# Sequence changes in a minibinder against a Thermaceae DUF5615 protein

The target is a DUF5615 domain-containing protein from Thermaceae.

Target sequence: MANKVLLDENIPTAVLWWCISQGFDAMTAREAGLVGRSDSELNAFLHREGRVLITLDLDFSDPVKLPVGPGRIVLRPWITDGELMVRLLRRMMPLGLPRAGELFVVQVNGIARYGVEI

Starting binder sequence: MRIFLYYLPEIGPLSKKHLSQLRKLAKEFAKKGIEFRVIRLEVDGADELYEKYKDYGAVIRIINDDGSEEFHPKPSYDEVFSFLRSLLSQ

Modelled complex:
């Protein structure tokens, strides 16, 4: 089963290339026509496609504020740098990608894994 | 109001074995039109969110209709269930 991801518009190209190198079915928000669209439209697309969202947006760090959907990764590097973001993802990968209802908040000093169970 | 129970299975008084009992409570809250969700939290390394919850092992977050929030840490299974049942009685 292919790992399907969507990268939001602020994710550097180095992350896209890394995802492809790992065999992911990776798509950017630009390719999906989602640039400038609402969170509701984004969530509907993610649900229809079964895609895990990869984002930098702090608003997505709260599993209660926005529905988690098929899975969500929030990357929190201390600087916006593609190589650092790839390192964060490599650190995360032994845990696997989040499944539906799961949110991983990935920081330099730790990973918080939320699962909405009920 | 909306009720969210966060639990840390690695260190707290609740684990996945309690989910069936929590699902029964969720059905009771649903009958009253009250959103009740259960959120597992696992933390690897030092994280500000983990630091917030780790000393209590389980926390009940209530979001009121006006947007205000309450955090009720509960160190034991009995205190979690007693508190949740008290909310059902209101």
């Amino acid at each position: 089963m292919a790992n399907k991801v969507l990268l939001d518009e602020n994710i550097p190209t180095a992350v896209l290339w890394w995802c492809i190198s790992q065999g992911f079915d990776a798509m950017t928000a630009r390719e999906a026509g989602l640039v400038g669209r609402s969170d509701s439209e984004l969530n509907a697309f993610l649900h229809r496609e079964g895609r895990v969202l990869i984002t930098l947006d702090l608003d997505f760090s709260d599993p209660v504020k926005l529905p988690v959907g098929p899975g969500r990764i929030v990357l929190r590097p201390w600087i916006t740098d593609g190589e650092l973001m790839v390192r964060l993802l490599r650190r995360m990968m032994p845990l696997g990608l989040p499944r539906a209802g799961e949110l991983f908040v990935v920081q330099v000093n730790g990973i918080a894994r939320y699962g909405v169970e009920i | 109001m909306r009720i969210f129970l966060y639990y840390l299975p690695e260190i707290g008084p609740l684990s996945k074995k309690h989910l069936s009992q929590l699902r029964k409570l969720a059905k009771e809250f649903a009958k009253k039109g009250i959103e009740f969700r259960v959120i597992r939290l696992e933390v690897d390394g030092a994280d500000e969110l983990y630091e917030k919850y780790k000393d209590y092992g389980a926390v009940i977050r209530i979001i009121n209709d006006d947007g205000s929030e309450e955090f009720h840490p509960k160190p034991s299974y009995d205190e979690v269930f007693s508190f949740l049942r008290s909310l059902l009685s209101q």

The structures, and the effect of each replacement, are inferred from computational predictions rather than measured.

## Step 1: G45H/R61Y

Predicted binding after G45H/R61Y is sharply reduced. In a binder loop, H45 gains a backbone hydrogen bond to target G110, but neighbouring A46 loses its own to target N109. On the binder's third strand, R61 gives up a salt bridge with target D62, and the tyrosine rests on target V64 instead. Either loss could be responsible. The starting design remains the parent sequence.

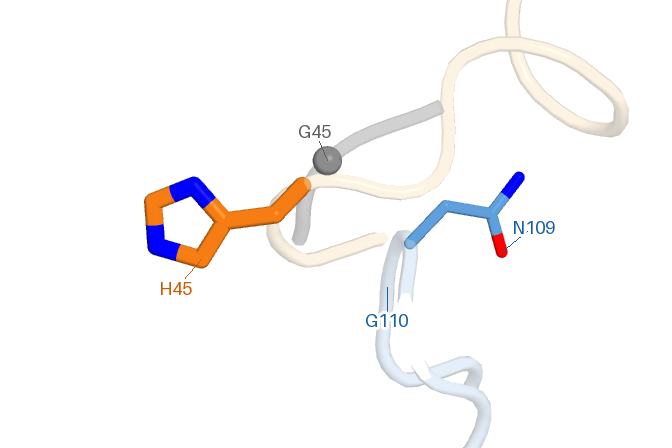
G45H beside target N109 and G110, with the old side chain in gray, the new one in orange and target residues in blue. In every panel, a dashed line is a polar contact in that particular model; some don't hold up in repeat predictions, and the text doesn't count them.

## Step 2: Y6T/R40E

Once Y6T/R40E is made, the modelled interaction is badly undermined. In the parent sequence, Y6 lies against target Y114, while R40 forms salt bridges with target E102 and E117. The variant cannot be placed reliably, so there are no new contacts to read. A glutamate between those acids would probably be repelled, though removing the ring at position 6 may also contribute. Neither replacement is kept.

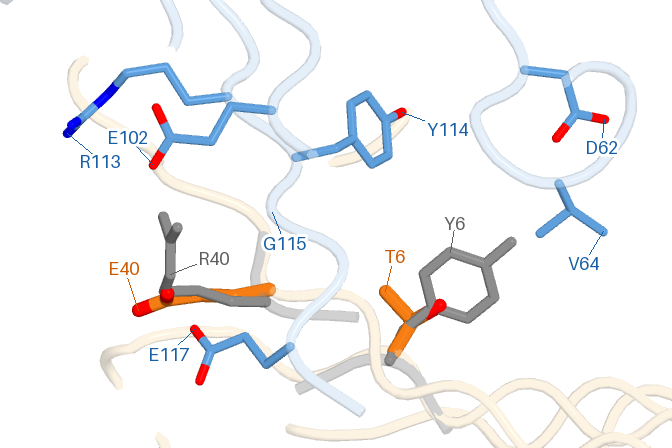
R40E and Y6T laid onto the earlier design's pose, near target residues including E102, Y114 and E117.

## Step 3: R40F/D44V

With R40F/D44V, the binder's predicted hold is much looser. F40 keeps the backbone hydrogen bond to target G115 and lies against target R113 and E117, but cannot replace the arginine's salt bridges. V44 retains the backbone bond to target I111, while binder A46 loses its bond to target N109. Backbone pairing at the replaced positions is apparently not enough, and the pair is dropped.

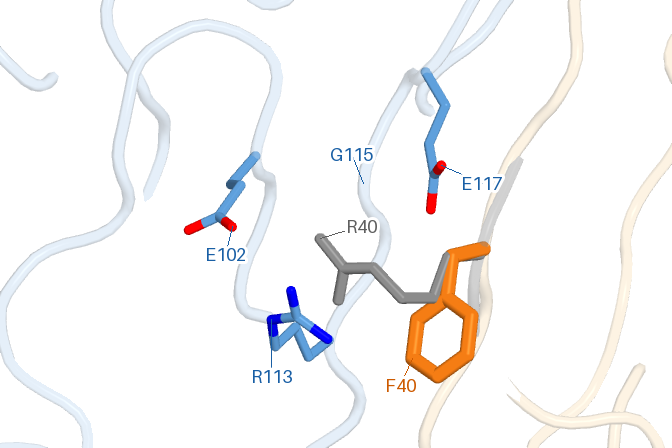
R40F among target E102, R113, G115 and E117.

## Step 4: V38R

With V38R, predicted binding gets better. Position 38 is on the binder's second strand, which pairs with the target's C-terminal strand. Valine makes backbone bonds to target E117 and I118 and leans on I118. Arginine keeps the backbone bond to E117, lies along that glutamate and forms a salt bridge with it. Charge complementarity is the likely gain, perhaps helped by a new bond from binder A46 to target Q107. V38R enters the parent sequence.

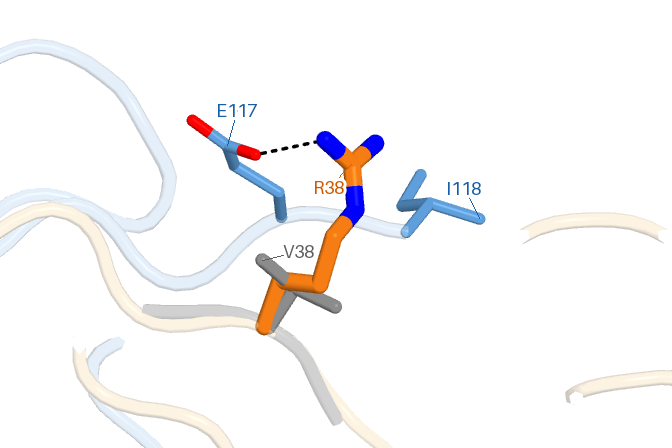
V38R next to target E117 and I118.

## Step 5: R40V/R61E

Binding after R40V/R61E is predicted to fall steeply, and no trustworthy arrangement of the complex emerges. Valine cannot supply the salt bridges that binder R40 makes with target E102 and E117. At binder position 61, glutamate might relieve the repulsion from target K65, but it would also face target D62, the arginine's former partner. Both replacements are plausible culprits, and both are discarded.

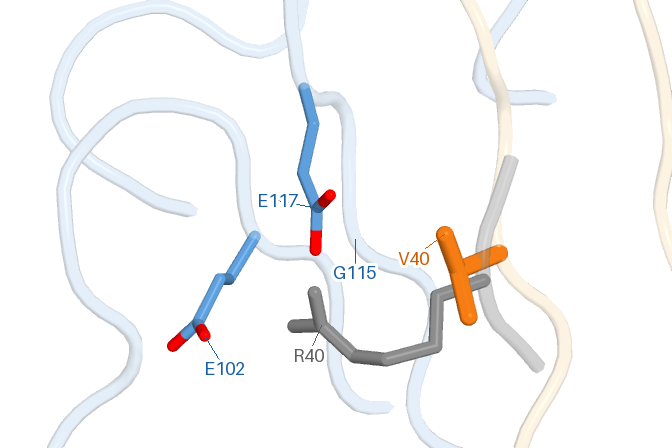
R40V with target E102, G115 and E117.

## Step 6: R40Y/E42I

Once R40Y/E42I is in place, the computed interaction is strengthened. Y40 gives up the salt bridges but hydrogen-bonds to target E102 and spreads its ring over target Y114, G115 and E117. I42 loses the salt bridge to target R113 while keeping the backbone bond and side-chain packing there.

Position 40 therefore need not be positive, and a polar link to target E102 may be what counts. The credit cannot be divided between the replacements, and both join V38R in the parent sequence.

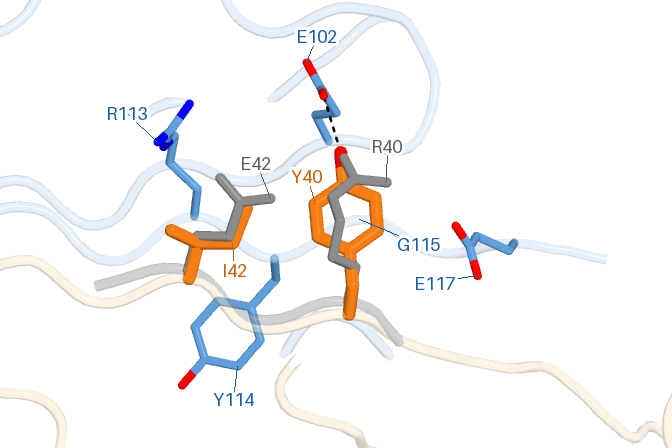
R40Y and E42I against target E102, R113, Y114, G115 and E117.

## Step 7: V43T/A58K

The change V43T/A58K gives a tighter predicted hold. At the end of the binder's second strand, V43 only grazes target I111 and A112. Threonine is similar in size but carries a hydroxyl, and it hydrogen-bonds to the I111 backbone while settling against A112. Next door, binder D44 gains a salt bridge with target R91.

Position 58, on the third strand, makes no lasting target contact before or after. T43 is thus the likelier contributor, though this step does not isolate it. Both are carried forward.

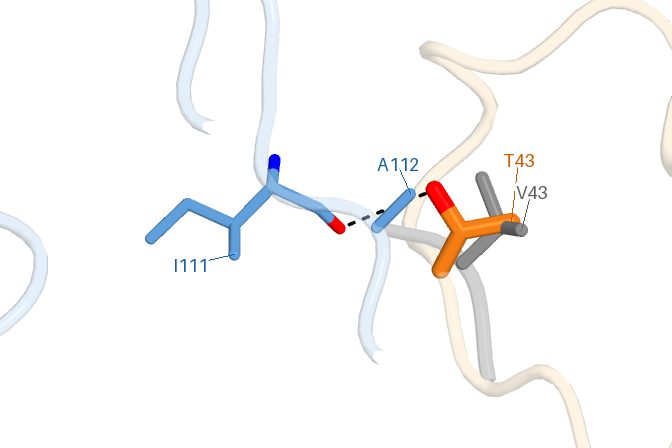
V43T beside target I111 and A112.

## Step 8: R38M

When it comes to R38M, predicted binding gets worse. Methionine makes backbone bonds to target E117 and I118 and lies against both, but the salt bridge to E117 is gone. Binder L19 and R23 regain contact with target I118 without making up the difference. A long side chain alone seems insufficient, which points to the charge. The parent sequence keeps R38.

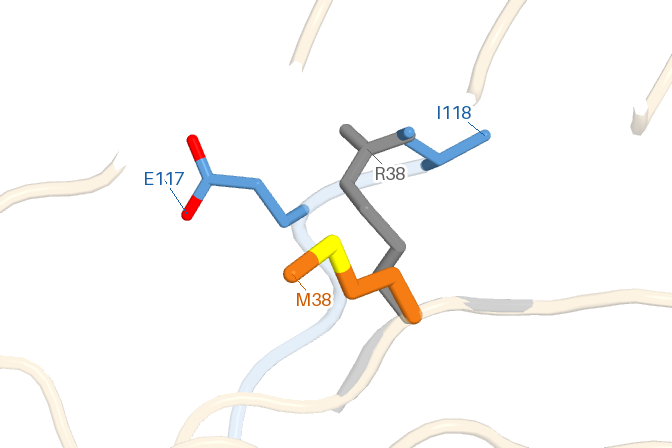
R38M alongside target E117 and I118.

## Step 9: R2G/Y7I

Modelled binding after R2G/Y7I is greatly reduced. Both positions are on the binder's first strand, where R2 hydrogen-bonds to the backbone of target V64, and Y7 both touches and hydrogen-bonds to target E117. Neither new residue maintains a target contact, and binder T43 also loses its bond to target I111. Glycine may additionally destabilize the strand. The pair is rejected.

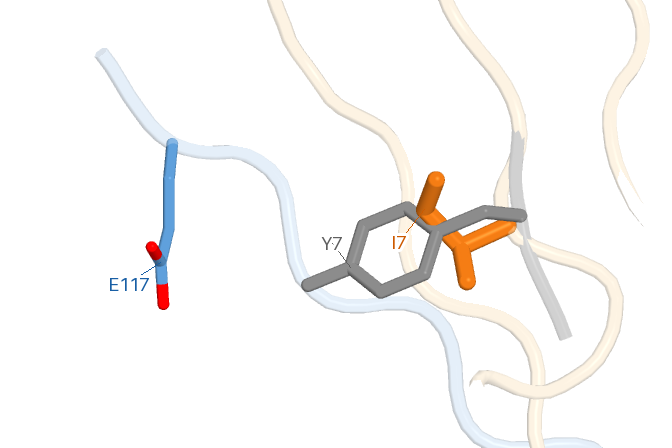
Y7I near target E117.

## Step 10: R38V/T43I

Once R38V/T43I is made, the predicted interaction is severely weakened. V38 returns to lying against target I118 but has no charge to offer target E117. I43 lacks the hydroxyl that bonds to the backbone of target I111, and only brushes that region. A polar contact goes at each end of the paired strand, and added packing elsewhere does not appear to compensate. The parent sequence stands.

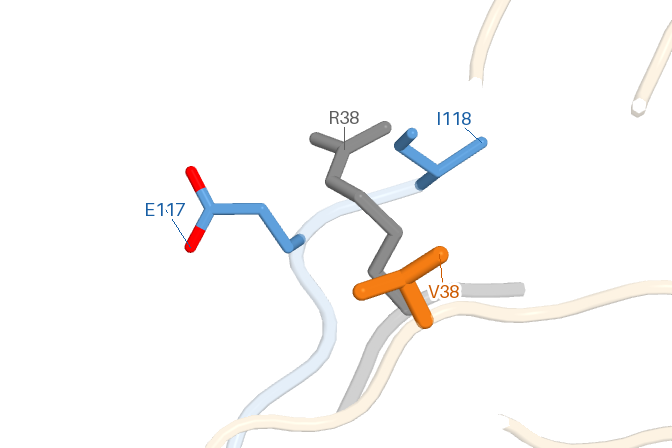
R38V with target E117 and I118.

## Step 11: Y6F/I42D

With Y6F/I42D, the expected hold is far looser. F6 still meets target Y114 and adds target P63 and V64. D42 trades packing against target R113 for a salt bridge with it, while binder D44 loses its bridge to target R91. Those losses may matter, but the contacts do not readily explain so large a drop. Neither replacement is retained.

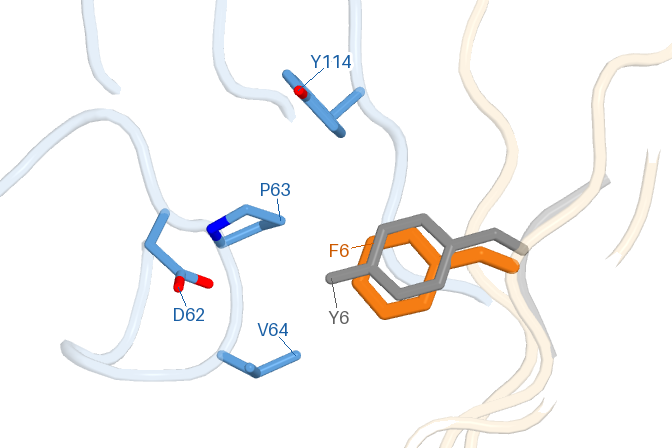
Y6F among target D62, P63, V64 and Y114.

## Step 12: I42D/D44N

For I42D/D44N, computed binding gets worse. D42 again pairs its charge with target R113 in place of the isoleucine's packing. N44 hydrogen-bonds to the backbone of target I111 but, being neutral, cannot form the salt bridge with target R91. The new ion pair seems not to repay what is lost, and the parent sequence is unchanged.

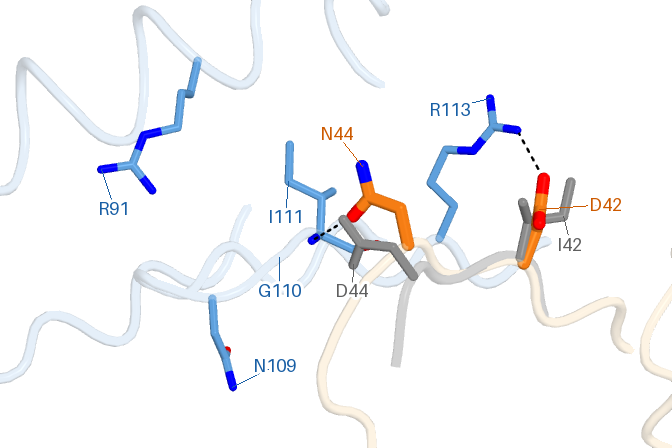
D44N and I42D with target R91, N109, G110, I111 and R113.

## Step 13: T43I

Predicted binding after T43I alone is much reduced. Isoleucine still touches target A112, but the hydrogen bond to the backbone of target I111 disappears. Binder D44 also loses its side-chain links to target R91 and I111. Since valine likewise lacks that bond, the threonine hydroxyl probably both grips the target and positions the following loop. T43 stays.

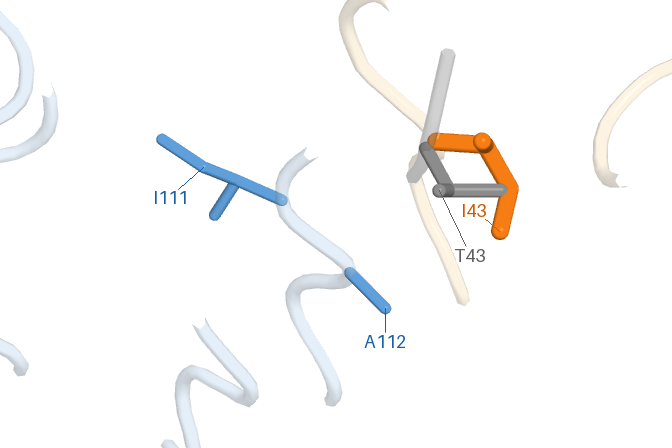
T43I next to target I111 and A112.

## Step 14: I42E/T43P

Once I42E/T43P is introduced, the modelled interaction is heavily undermined. E42 keeps the backbone bond and packing with target R113 and adds a salt bridge, so it shows no obvious defect. P43 only skims target I111 and A112, and binder D44 again parts from target R91. Proline has no hydroxyl and fits strands poorly, making it the stronger suspect. Both are set aside.

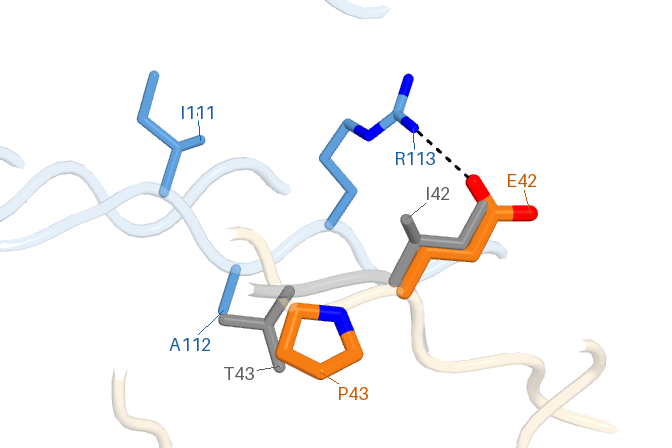
I42E and T43P along target I111, A112 and R113.

## Step 15: Y6E/I42M

The change Y6E/I42M leaves a much looser predicted hold. E6 loses the ring's contact with target Y114 and scarcely reaches target V64, whereas M42 reproduces the isoleucine's contacts with target R113. The binder's links from D44 to target R91 and from A46 to target Q107 also go. The missing ring is the more visible cause, though methionine cannot be cleared. Neither is adopted.

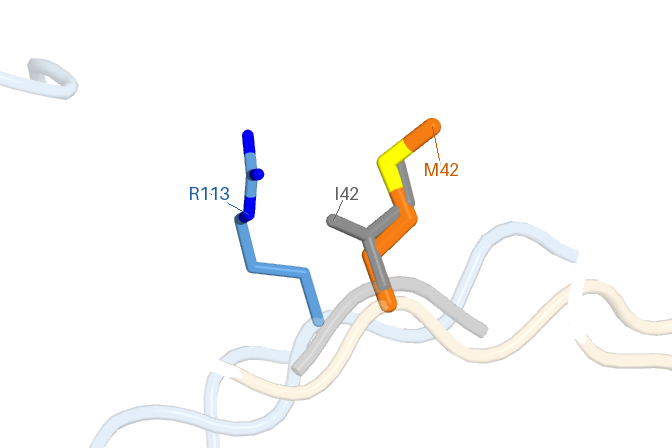
I42M against target R113.

## Step 16: L41I/D44Q

As for L41I/D44Q, binding is predicted to get worse. On the second strand, I41 lies against target Y114 as leucine does. Q44 loses both the salt bridge to target R91 and the hydrogen bond to target I111. This suggests that a short acid suits the loop better than a longer amide, although a cost from I41 is possible. The parent sequence is retained.

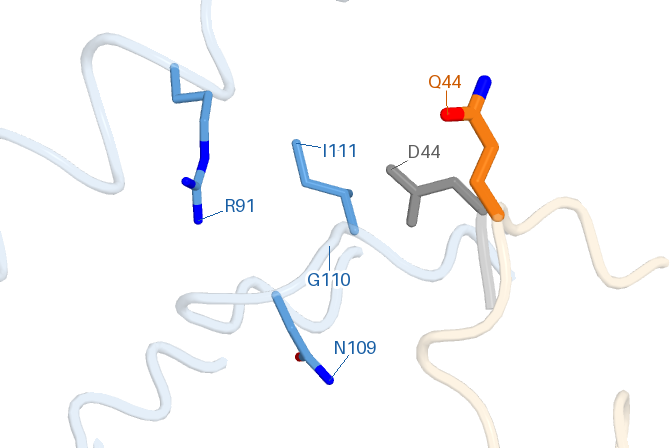
D44Q near target R91, N109, G110 and I111.

## Step 17: Y40F

Computed binding after Y40F is sharply reduced. Phenylalanine keeps the backbone bond to target G115 and still covers G115 and E117, but loses the hydrogen bond to target E102 and the contact with target Y114. Only a hydroxyl has been removed, which supports the idea that arginine and tyrosine both suit this position because they engage E102. Y40 is kept.

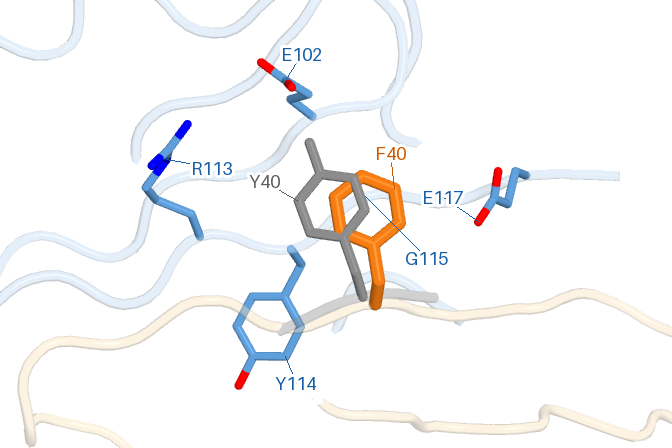
Y40F among target E102, R113, Y114, G115 and E117.

## The resulting design: V38R/R40Y/E42I/V43T/A58K

The best design is the parent sequence established in step 7. Its interface is modelled with confidence, and its predicted binding is far better than that of the starting design.

Final binder sequence: MRIFLYYLPEIGPLSKKHLSQLRKLAKEFAKKGIEFRRIYLITDGADELYEKYKDYGKVIRIINDDGSEEFHPKPSYDEVFSFLRSLLSQ

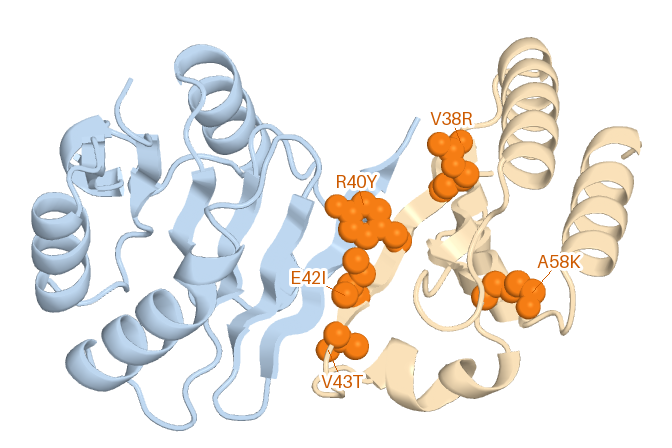
The whole final complex, with the target in pale blue, the binder in pale orange and side chains that differ from the start as orange spheres.

## What this target wants from a binder

The predictions favor a binder strand that pairs with target residues I111 to E117 and adds specific polar contacts along the way. Single replacements give the firmest evidence: a positive side chain at binder position 38 for target E117, a tyrosine at 40 whose hydroxyl reaches target E102, and a threonine at 43 for the backbone of target I111.

Paired replacements suggest, less directly, isoleucine at 42 against target R113 and aspartate at 44 for target R91. They also favor keeping binder Y6 on target Y114, Y7 on target E117, R2 at the backbone of target V64, and R61 opposite target D62.

The predictions disfavor purely hydrophobic side chains at binder positions 38, 40 and 43, even where backbone pairing survives. Acids at 6, 40 and 61 and proline at 43 also look unfavorable, though each is seen only alongside another replacement. An acid at 42 forms a salt bridge with target R113, but no variant that introduces one improves predicted binding.